User: The target is L,D-transpeptidase from Alphaproteobacteria; the sequence may be one domain of it.
Target sequence: MPAIPWQEFDPKYLRQSVRYITSEEPGTVIVDPQNKFLYLVQPGGRALRYGIGVGRAGFAWSGDATIRFKREWPKWFPPDEMIERDPKLEKYRDGQDGGPSNPIGARGLYLWQGNVDTLYRIHGTNQPRSIGTNASSGCIRMWQQDVIDLHSRVKVGAKVVVLG
Starting binder, 80 residues: GSSSRRDAARIAYLRRRLRRLNRERAALQERLQRAEEDSPQDKADVERVLAIMRLARRLQREAWRLERRQQRQREERRRQ
None of this has been tested in the laboratory: the structures and the effects on binding are all model predictions.
The first mutant combines L32V and A35S. Leu32, on the binder's helix 1, packs on the target's Arg19 and Ile21, and its backbone hydrogen-bonds to Arg19. Ala35, in the loop between the helices, only grazes Arg19. Is the pair a neutral change as far as binding goes?

Advisor: No, it's predicted to be beneficial, so both edits are carried forward. Val32 still packs on the target's Arg19 and Ile21, though without the backbone hydrogen bond, and Ser35 has no steady contact. The binder's Gln33 now also reaches the target's Val18. These contacts don't clearly explain the gain, and the pair can't show which edit matters.

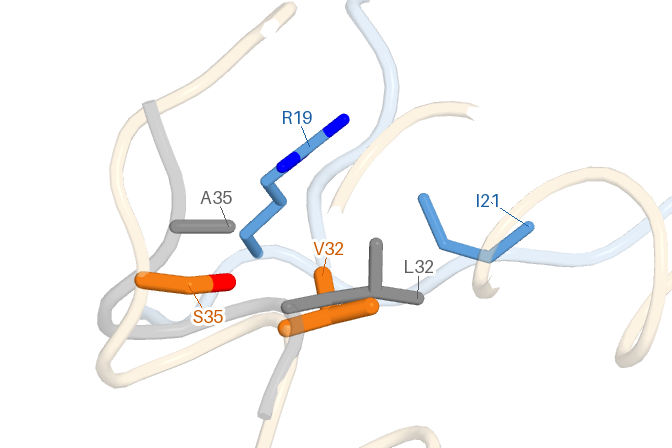
Close-up of L32V and A35S, with the old side chains in gray, the new ones in orange and the target's Arg19 and Ile21 in blue. Dashes in these pictures mark polar contacts in a single prediction; the discussion ignores those that don't recur across predictions.

User: On that design, D42E comes together with L50F. Both residues are on helix 2: Asp42 forms a salt bridge with the target's Arg19, and Leu50 packs on the target's Ile21 and Thr22. How does this mutant change affinity for the target?

Advisor: It probably lowers it, so the best design so far keeps Asp42 and Leu50. Glu42 still pairs with the target's Arg19, and Phe50 even adds contact with Ser23. Elsewhere, though, the binder's Asn22 loses Leu163, Glu37 loses Arg19, and Arg57 loses its hydrogen bond to Ser23. Phenylalanine's bulk may shift the fit, but with two edits at once that stays a guess.

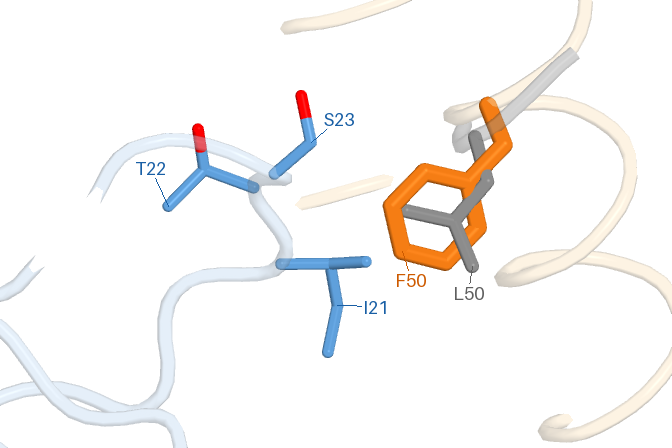
Close-up of L50F, with the target's Ile21, Thr22 and Ser23.

User: Now Q29F and V32Q together, both on helix 1. Gln29 packs on the target's Tyr20 and Ile21, and its side chain hydrogen-bonds to the backbone of Ile21. Val32 packs on Arg19 and Ile21. Up, down, or flat: how does this mutant affect binding?

Advisor: Down, and by a wide margin in the predictions; neither edit is kept. Phe29 packs on the target's Val18 and Tyr20 but leaves Ile21, while Gln32 touches Ile21 but no longer Arg19. A likely factor is that phenylalanine's side chain can't replace the hydrogen bond glutamine made. How much V32Q adds to the loss is unclear.

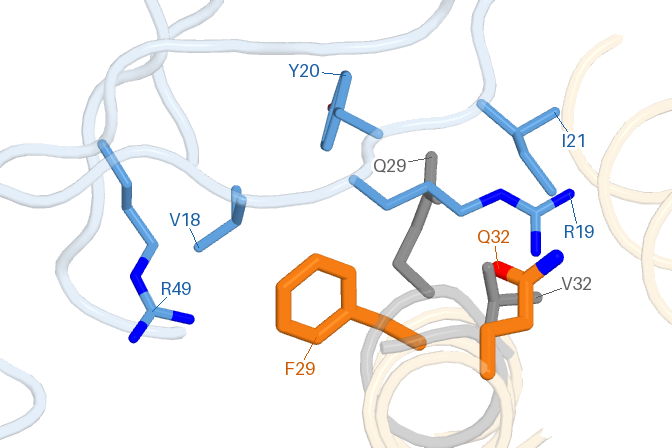
Close-up of Q29F and V32Q, with the target's Val18, Arg19, Tyr20, Ile21 and Arg49.

User: Take L50A by itself. Leu50 packs on the target's Ile21 and Thr22. State whether the edit is favourable or unfavourable for binding.

Advisor: Unfavourable, according to the model, so Leu50 stays. Ala50 has no steady contact with the target. The binder's Asn22 also loses its packing on Leu163, and Arg57 its hydrogen bond to Ser23. The simplest inference is size: alanine is too short to cover the greasy patch at the target's Ile21.

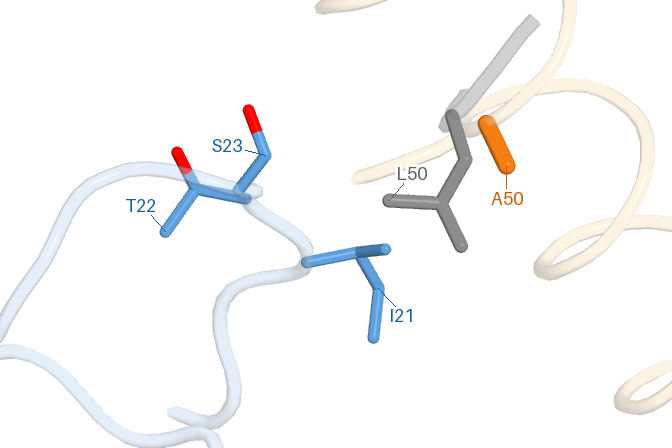
Close-up of L50A, with the target's Ile21, Thr22 and Ser23.

User: The next mutant pairs V49I with L50R. Val49 and Leu50 are neighbours on helix 2; both pack on the target's Ile21, and Leu50 also touches Thr22. Is it true that this mutant would leave binding to the target unaffected?

Advisor: Yes, it's predicted to be essentially unaffected, and the best design so far stands unchanged. Ile49 and Arg50 both still pack on the target's Ile21, though Thr22 is no longer touched by residue 50. Arginine's side chain has a long carbon stretch, which may stand in for part of leucine's contact. One edit could also be masking the other.

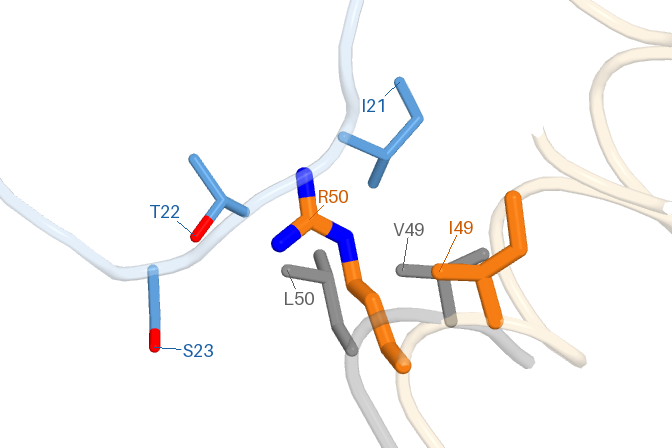
Close-up of V49I and L50R, with the target's Ile21, Thr22 and Ser23.

User: Back on helix 1, consider R23P with Q29M. Arg23 just brushes the target's Gln34. Gln29 packs on Tyr20 and Ile21 and hydrogen-bonds to the backbone of Ile21. Is this a neutral change as far as binding goes?

Advisor: No, it's predicted to be strongly detrimental, and both edits are dropped. Pro23 now packs on the target's Gln34, and Met29 still packs on Tyr20 and Ile21, but the hydrogen bond to Ile21 is gone. Methionine has no amide to restore it. Proline also tends to disturb helices, so the blame can't be divided.

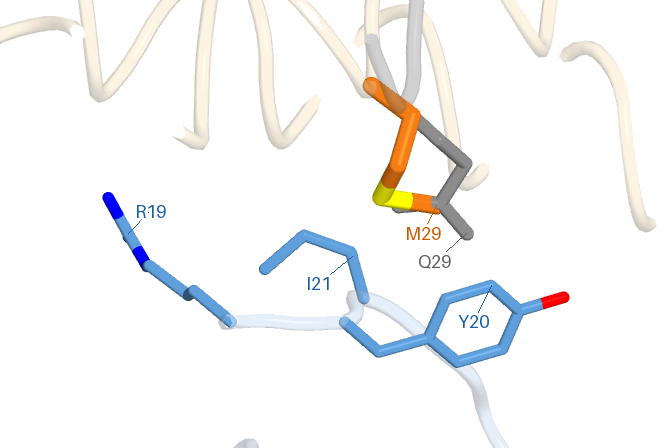
Close-up of Q29M, with the target's Arg19, Tyr20 and Ile21.

User: Q29L comes with Q60K. Gln29 has the contacts just described, and Gln60, on helix 2, packs on the target's Gly63. How does this mutant change affinity for the target?

Advisor: It probably lowers it, and by a lot; neither edit is carried forward. Leu29 keeps the packing on the target's Tyr20 and Ile21 but not the hydrogen bond, and Lys60 has no steady contact. The binder's Arg19 and Asn22 gain contacts with Gln34, yet these don't rescue the prediction. The missing hydrogen bond is a plausible cause, with Q60K as a possible second one.

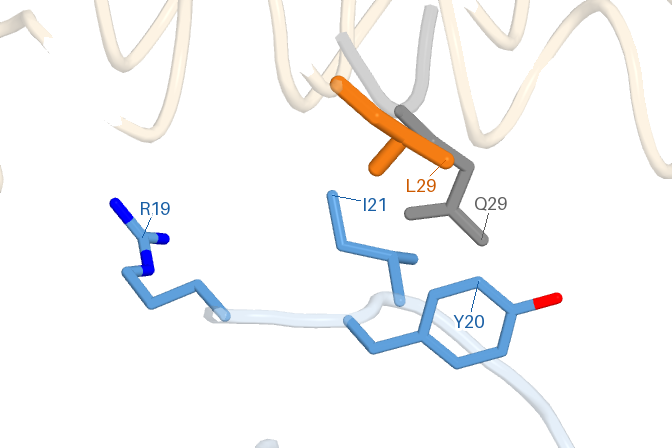
Close-up of Q29L, with the target's Arg19, Tyr20 and Ile21.

User: R23L alone, then. Arg23 on helix 1 makes only glancing contact with the target's Gln34. Up, down, or flat: how does this mutant affect binding?

Advisor: Flat, in the predictions, so the best design so far keeps Arg23. Leu23 packs more fully on the target's Gln34. Meanwhile the binder's Arg57 trades its hydrogen bond with Ser23 for a salt bridge with Glu24, while sitting near the like-charged Lys159. A greasy side chain against a polar glutamine probably has little to offer.

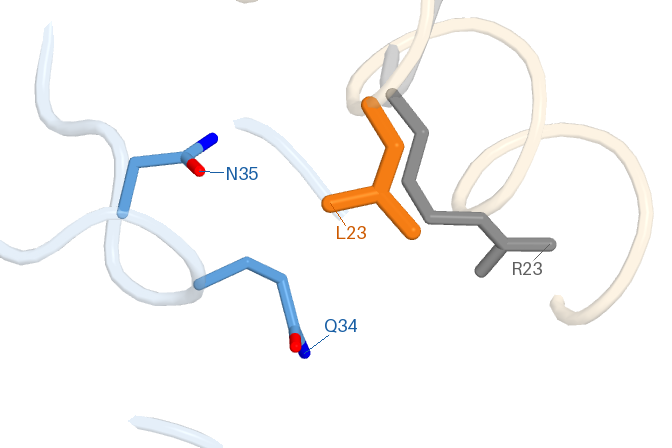
Close-up of R23L, with the target's Gln34 and Asn35.

User: What about Q29F with nothing else changed? Gln29 still packs on the target's Tyr20 and Ile21 and hydrogen-bonds to the backbone of Ile21. State whether the edit is favourable or unfavourable for binding.

Advisor: Unfavourable, and the predicted drop is large; Gln29 stays. This time the loss belongs to the one edit. Phe29 packs on the same two target residues, so contact alone isn't enough. The likely reason is the lost hydrogen bond to Ile21, which new polar contacts from the binder's Arg19, Asn22 and Arg25 don't offset.

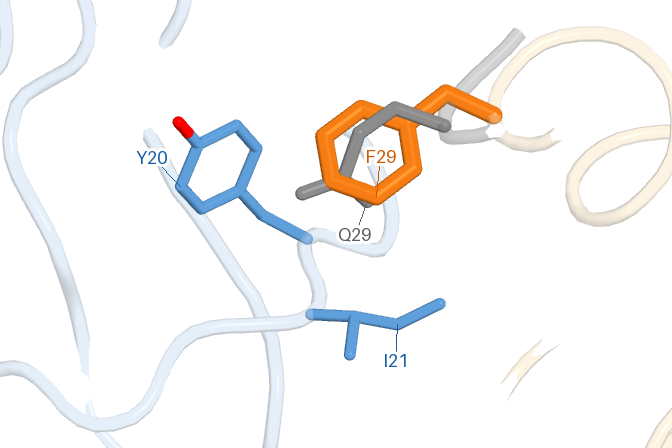
Close-up of Q29F, with the target's Tyr20 and Ile21.

User: In the loop, E37L replaces an acidic residue that packs on the target's Arg19. Is it true that this edit would leave binding to the target unaffected?

Advisor: Yes, essentially unaffected, as far as the model can tell, and Glu37 is retained. Leu37 barely reaches the target's Arg19, and the binder's Asn22 loses Leu163, while Arg57 gains a salt bridge with Glu24. Glu37 was close to a positive charge but formed no salt bridge with it, which may be why losing it costs so little.

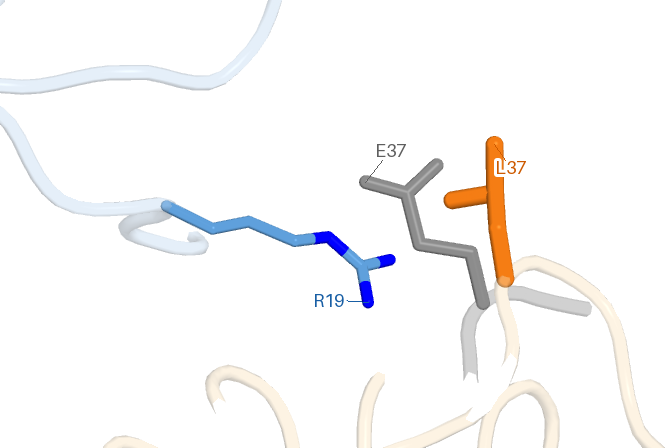
Close-up of E37L, with the target's Arg19.

User: R25A trims a long, charged side chain on helix 1 that has only slight contact with the target's Leu163. Is it a neutral change as far as binding goes?

Advisor: Yes, it's predicted to be neutral, and the best design so far is unchanged. Ala25 has no steady contact with the target, and no other contact shifts. Arg25 probably adds little here because it had so little contact to lose.

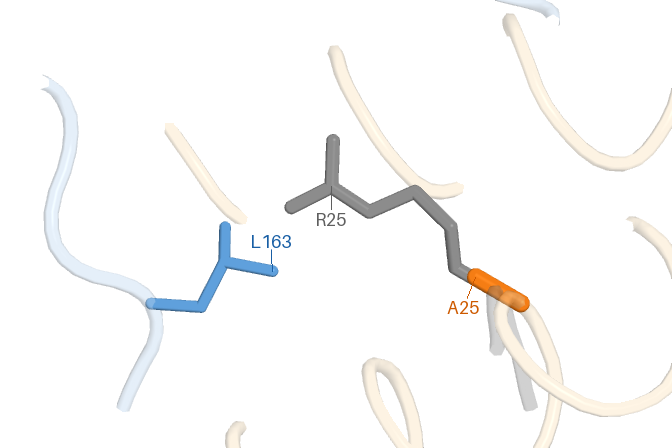
Close-up of R25A, with the target's Leu163.

User: N22M and D42R come together. Asn22, on helix 1, packs on the target's Leu163; Asp42, on helix 2, holds a salt bridge with the target's Arg19. How does this mutant change affinity for the target?

Advisor: It probably lowers it sharply, so neither edit is kept. Met22 still packs on Leu163, but Arg42 now sits close to the target's Arg19, positive against positive. The binder's Glu37 loses Arg19, and Met53 loses Thr22 and Ser23. Swapping an attraction for a repulsion is the likeliest cause, though N22M can't be cleared.

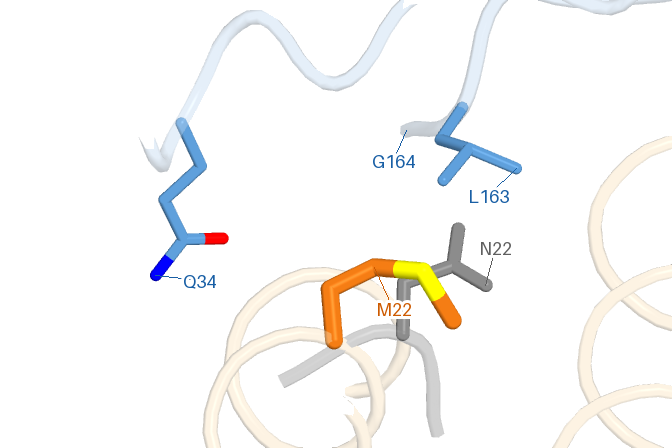
Close-up of N22M, with the target's Gln34, Leu163 and Gly164.

User: M53E puts an acid on helix 2 where Met53 packs on the target's Thr22 and Ser23, with the target's Glu24 nearby. Up, down, or flat: how does this mutant affect binding?

Advisor: Up, in the predictions, and the edit is carried forward. Glu53 hydrogen-bonds to the target's Thr22 and Ser23, including the backbone of Ser23. It does sit near the like-charged Glu24, but the binder's Arg57 now forms a salt bridge with that residue. A polar side chain probably suits this hydroxyl-rich stretch better than methionine, which can only pack there.

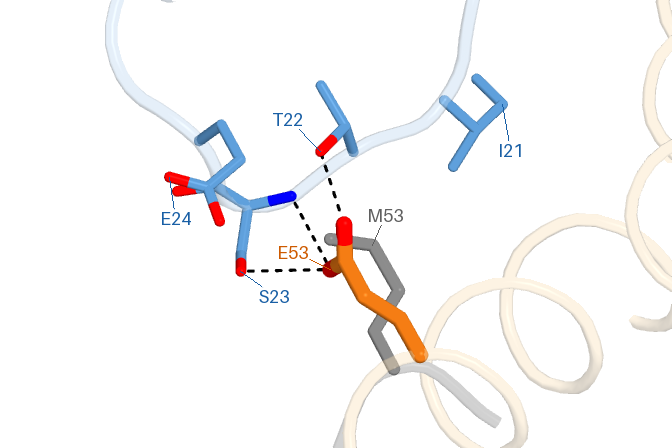
Close-up of M53E, with the target's Ile21, Thr22, Ser23 and Glu24.

User: With Glu53 in place, Q29N shortens the side chain that packs on the target's Tyr20 and Ile21 and hydrogen-bonds to the backbone of Ile21. State whether the edit is favourable or unfavourable for binding.

Advisor: Neither; it looks neutral in the model, and Gln29 is kept. Asn29 holds on to both packing contacts and the hydrogen bond. Asparagine carries the same amide group on a shorter chain, which probably explains why so little changes.

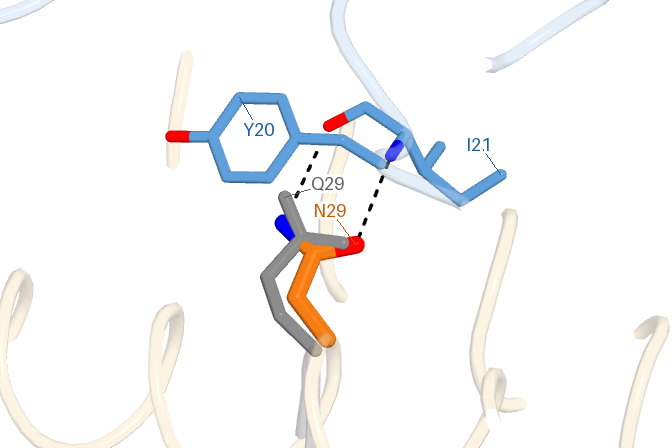
Close-up of Q29N, with the target's Tyr20 and Ile21.

User: V49F puts a large aromatic ring on helix 2 in place of a small side chain that packs on the target's Ile21. Is it true that this edit would leave binding to the target unaffected?

Advisor: No, binding would drop, and the predicted fall is large, so Val49 stays. Phe49 still packs on the target's Ile21, but the binder's Gln33, on the other helix, loses its packing on Val18 and Arg19. The ring is probably too bulky for this spot and disturbs the fit around it.

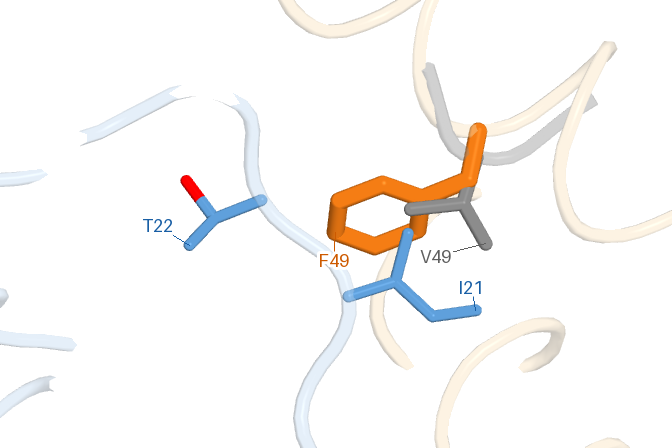
Close-up of V49F, with the target's Ile21 and Thr22.

User: A26L is combined with L50Q. Ala26, on helix 1, lightly touches the target's Asp32 and Asn35; Leu50, on helix 2, packs on Ile21 and Thr22. Is this a neutral change as far as binding goes?

Advisor: No, it's predicted to be detrimental, and neither edit is retained. Leu26 gains packing on the target's Asn35 and Phe37, but Gln50 hardly touches Ile21. The likelier cause is weaker greasy contact at position 50, though a harmful effect of A26L can't be excluded.

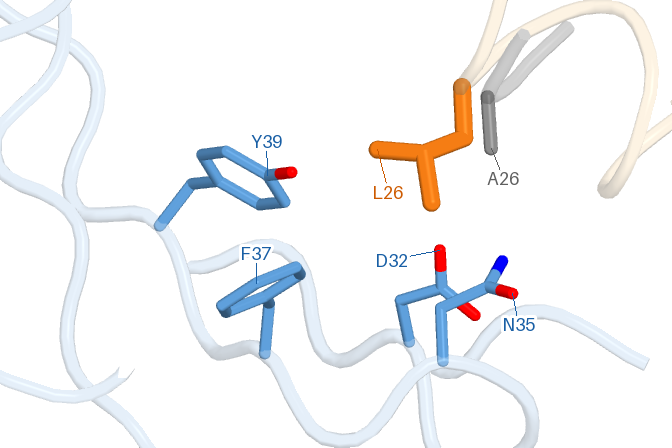
Close-up of A26L, with the target's Asp32, Asn35, Phe37 and Tyr39.

User: V32L returns helix 1 to the leucine of the starting binder. Val32 packs on the target's Arg19 and Ile21. How does this mutant change affinity for the target?

Advisor: It probably leaves it unchanged, and the best design so far keeps Val32. Leu32 packs on the target's Ile21 and regains the backbone hydrogen bond to Arg19, while the binder's Gln33 lets go of Val18. Valine and leucine are both greasy and similar in size, so either seems to serve. That also leaves open how much L32V contributed to the earlier gain.

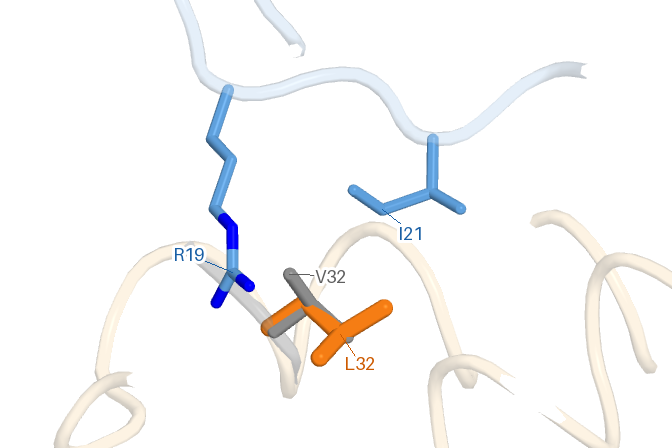
Close-up of V32L, with the target's Arg19 and Ile21.

User: Q29L now stands alone, with Gln60 left in place. Gln29 packs on the target's Tyr20 and Ile21 and hydrogen-bonds to the backbone of Ile21. Up, down, or flat: how does this mutant affect binding?

Advisor: Down, in the predictions, so Gln29 remains. Leu29 packs on the same two residues without the hydrogen bond. The binder's Glu30 gains a salt bridge with Arg49, and Gln60 a hydrogen bond to the backbone of Val162, but these don't make up the difference. Leucine's lack of a polar group is again the likely reason.

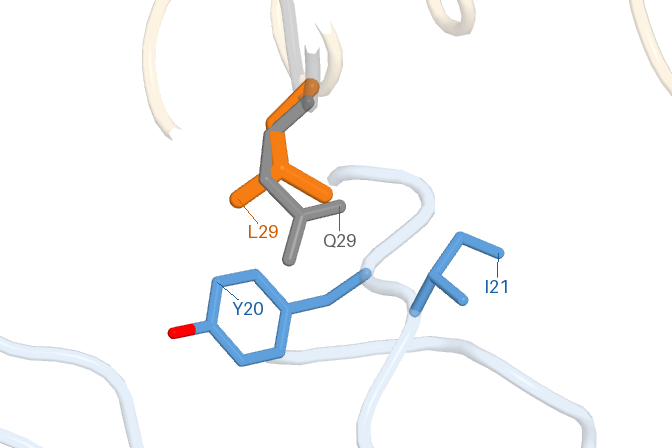
Close-up of Q29L, with the target's Tyr20 and Ile21.

User: Which design comes out best overall, and how does it differ from the start?

Advisor: The best is the M53E mutant, which carries three changes from the start: L32V, A35S and M53E. It's predicted to bind far better than the starting binder, and the model is confident of its interface.
Final binder sequence: GSSSRRDAARIAYLRRRLRRLNRERAALQERVQRSEEDSPQDKADVERVLAIERLARRLQREAWRLERRQQRQREERRRQ

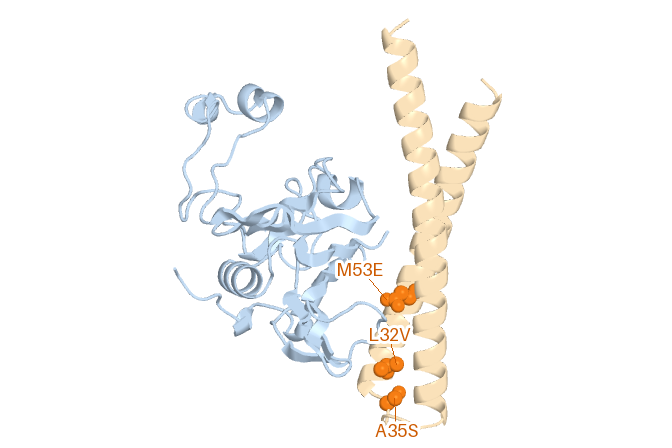
The whole final complex, with the target in pale blue, the binder in pale orange and the side chains that differ from the start as orange spheres.

User: So what does this target want from a binder?

Advisor: The predictions favor two helices gripping the target's stretch from Arg19 to Glu24. On helix 1, position 29 needs an amide that hydrogen-bonds to the backbone of Ile21. Glutamine and asparagine both serve; phenylalanine and leucine each lose on their own, and methionine lost in a pair. Position 32 accepts valine or leucine.

On helix 2, position 49 wants a compact greasy side chain. Valine works, isoleucine passed within a neutral pair, and phenylalanine is costly. Position 50 favors leucine: alanine is too small, and glutamine and phenylalanine each sat in a losing pair. Arginine was tolerated there, but only alongside V49I. Position 53 favors glutamate, which bonds with Thr22 and Ser23, while Arg57 can balance the target's Glu24.

Position 42 should probably stay acidic to face the target's Arg19. Arginine there went with a large loss, though N22M came with it, and glutamate kept the salt bridge in a pair that still lost. Positions 23, 25 and 37 look forgiving when changed singly to leucine, alanine and leucine, respectively.

What to avoid, then, is giving up the amide at 29, crowding position 49, shrinking position 50, or placing positive charge against Arg19. Val46, Gln33, Arg57 and Trp64 also touch the target in the final model, but no edit tested them, so their importance remains open.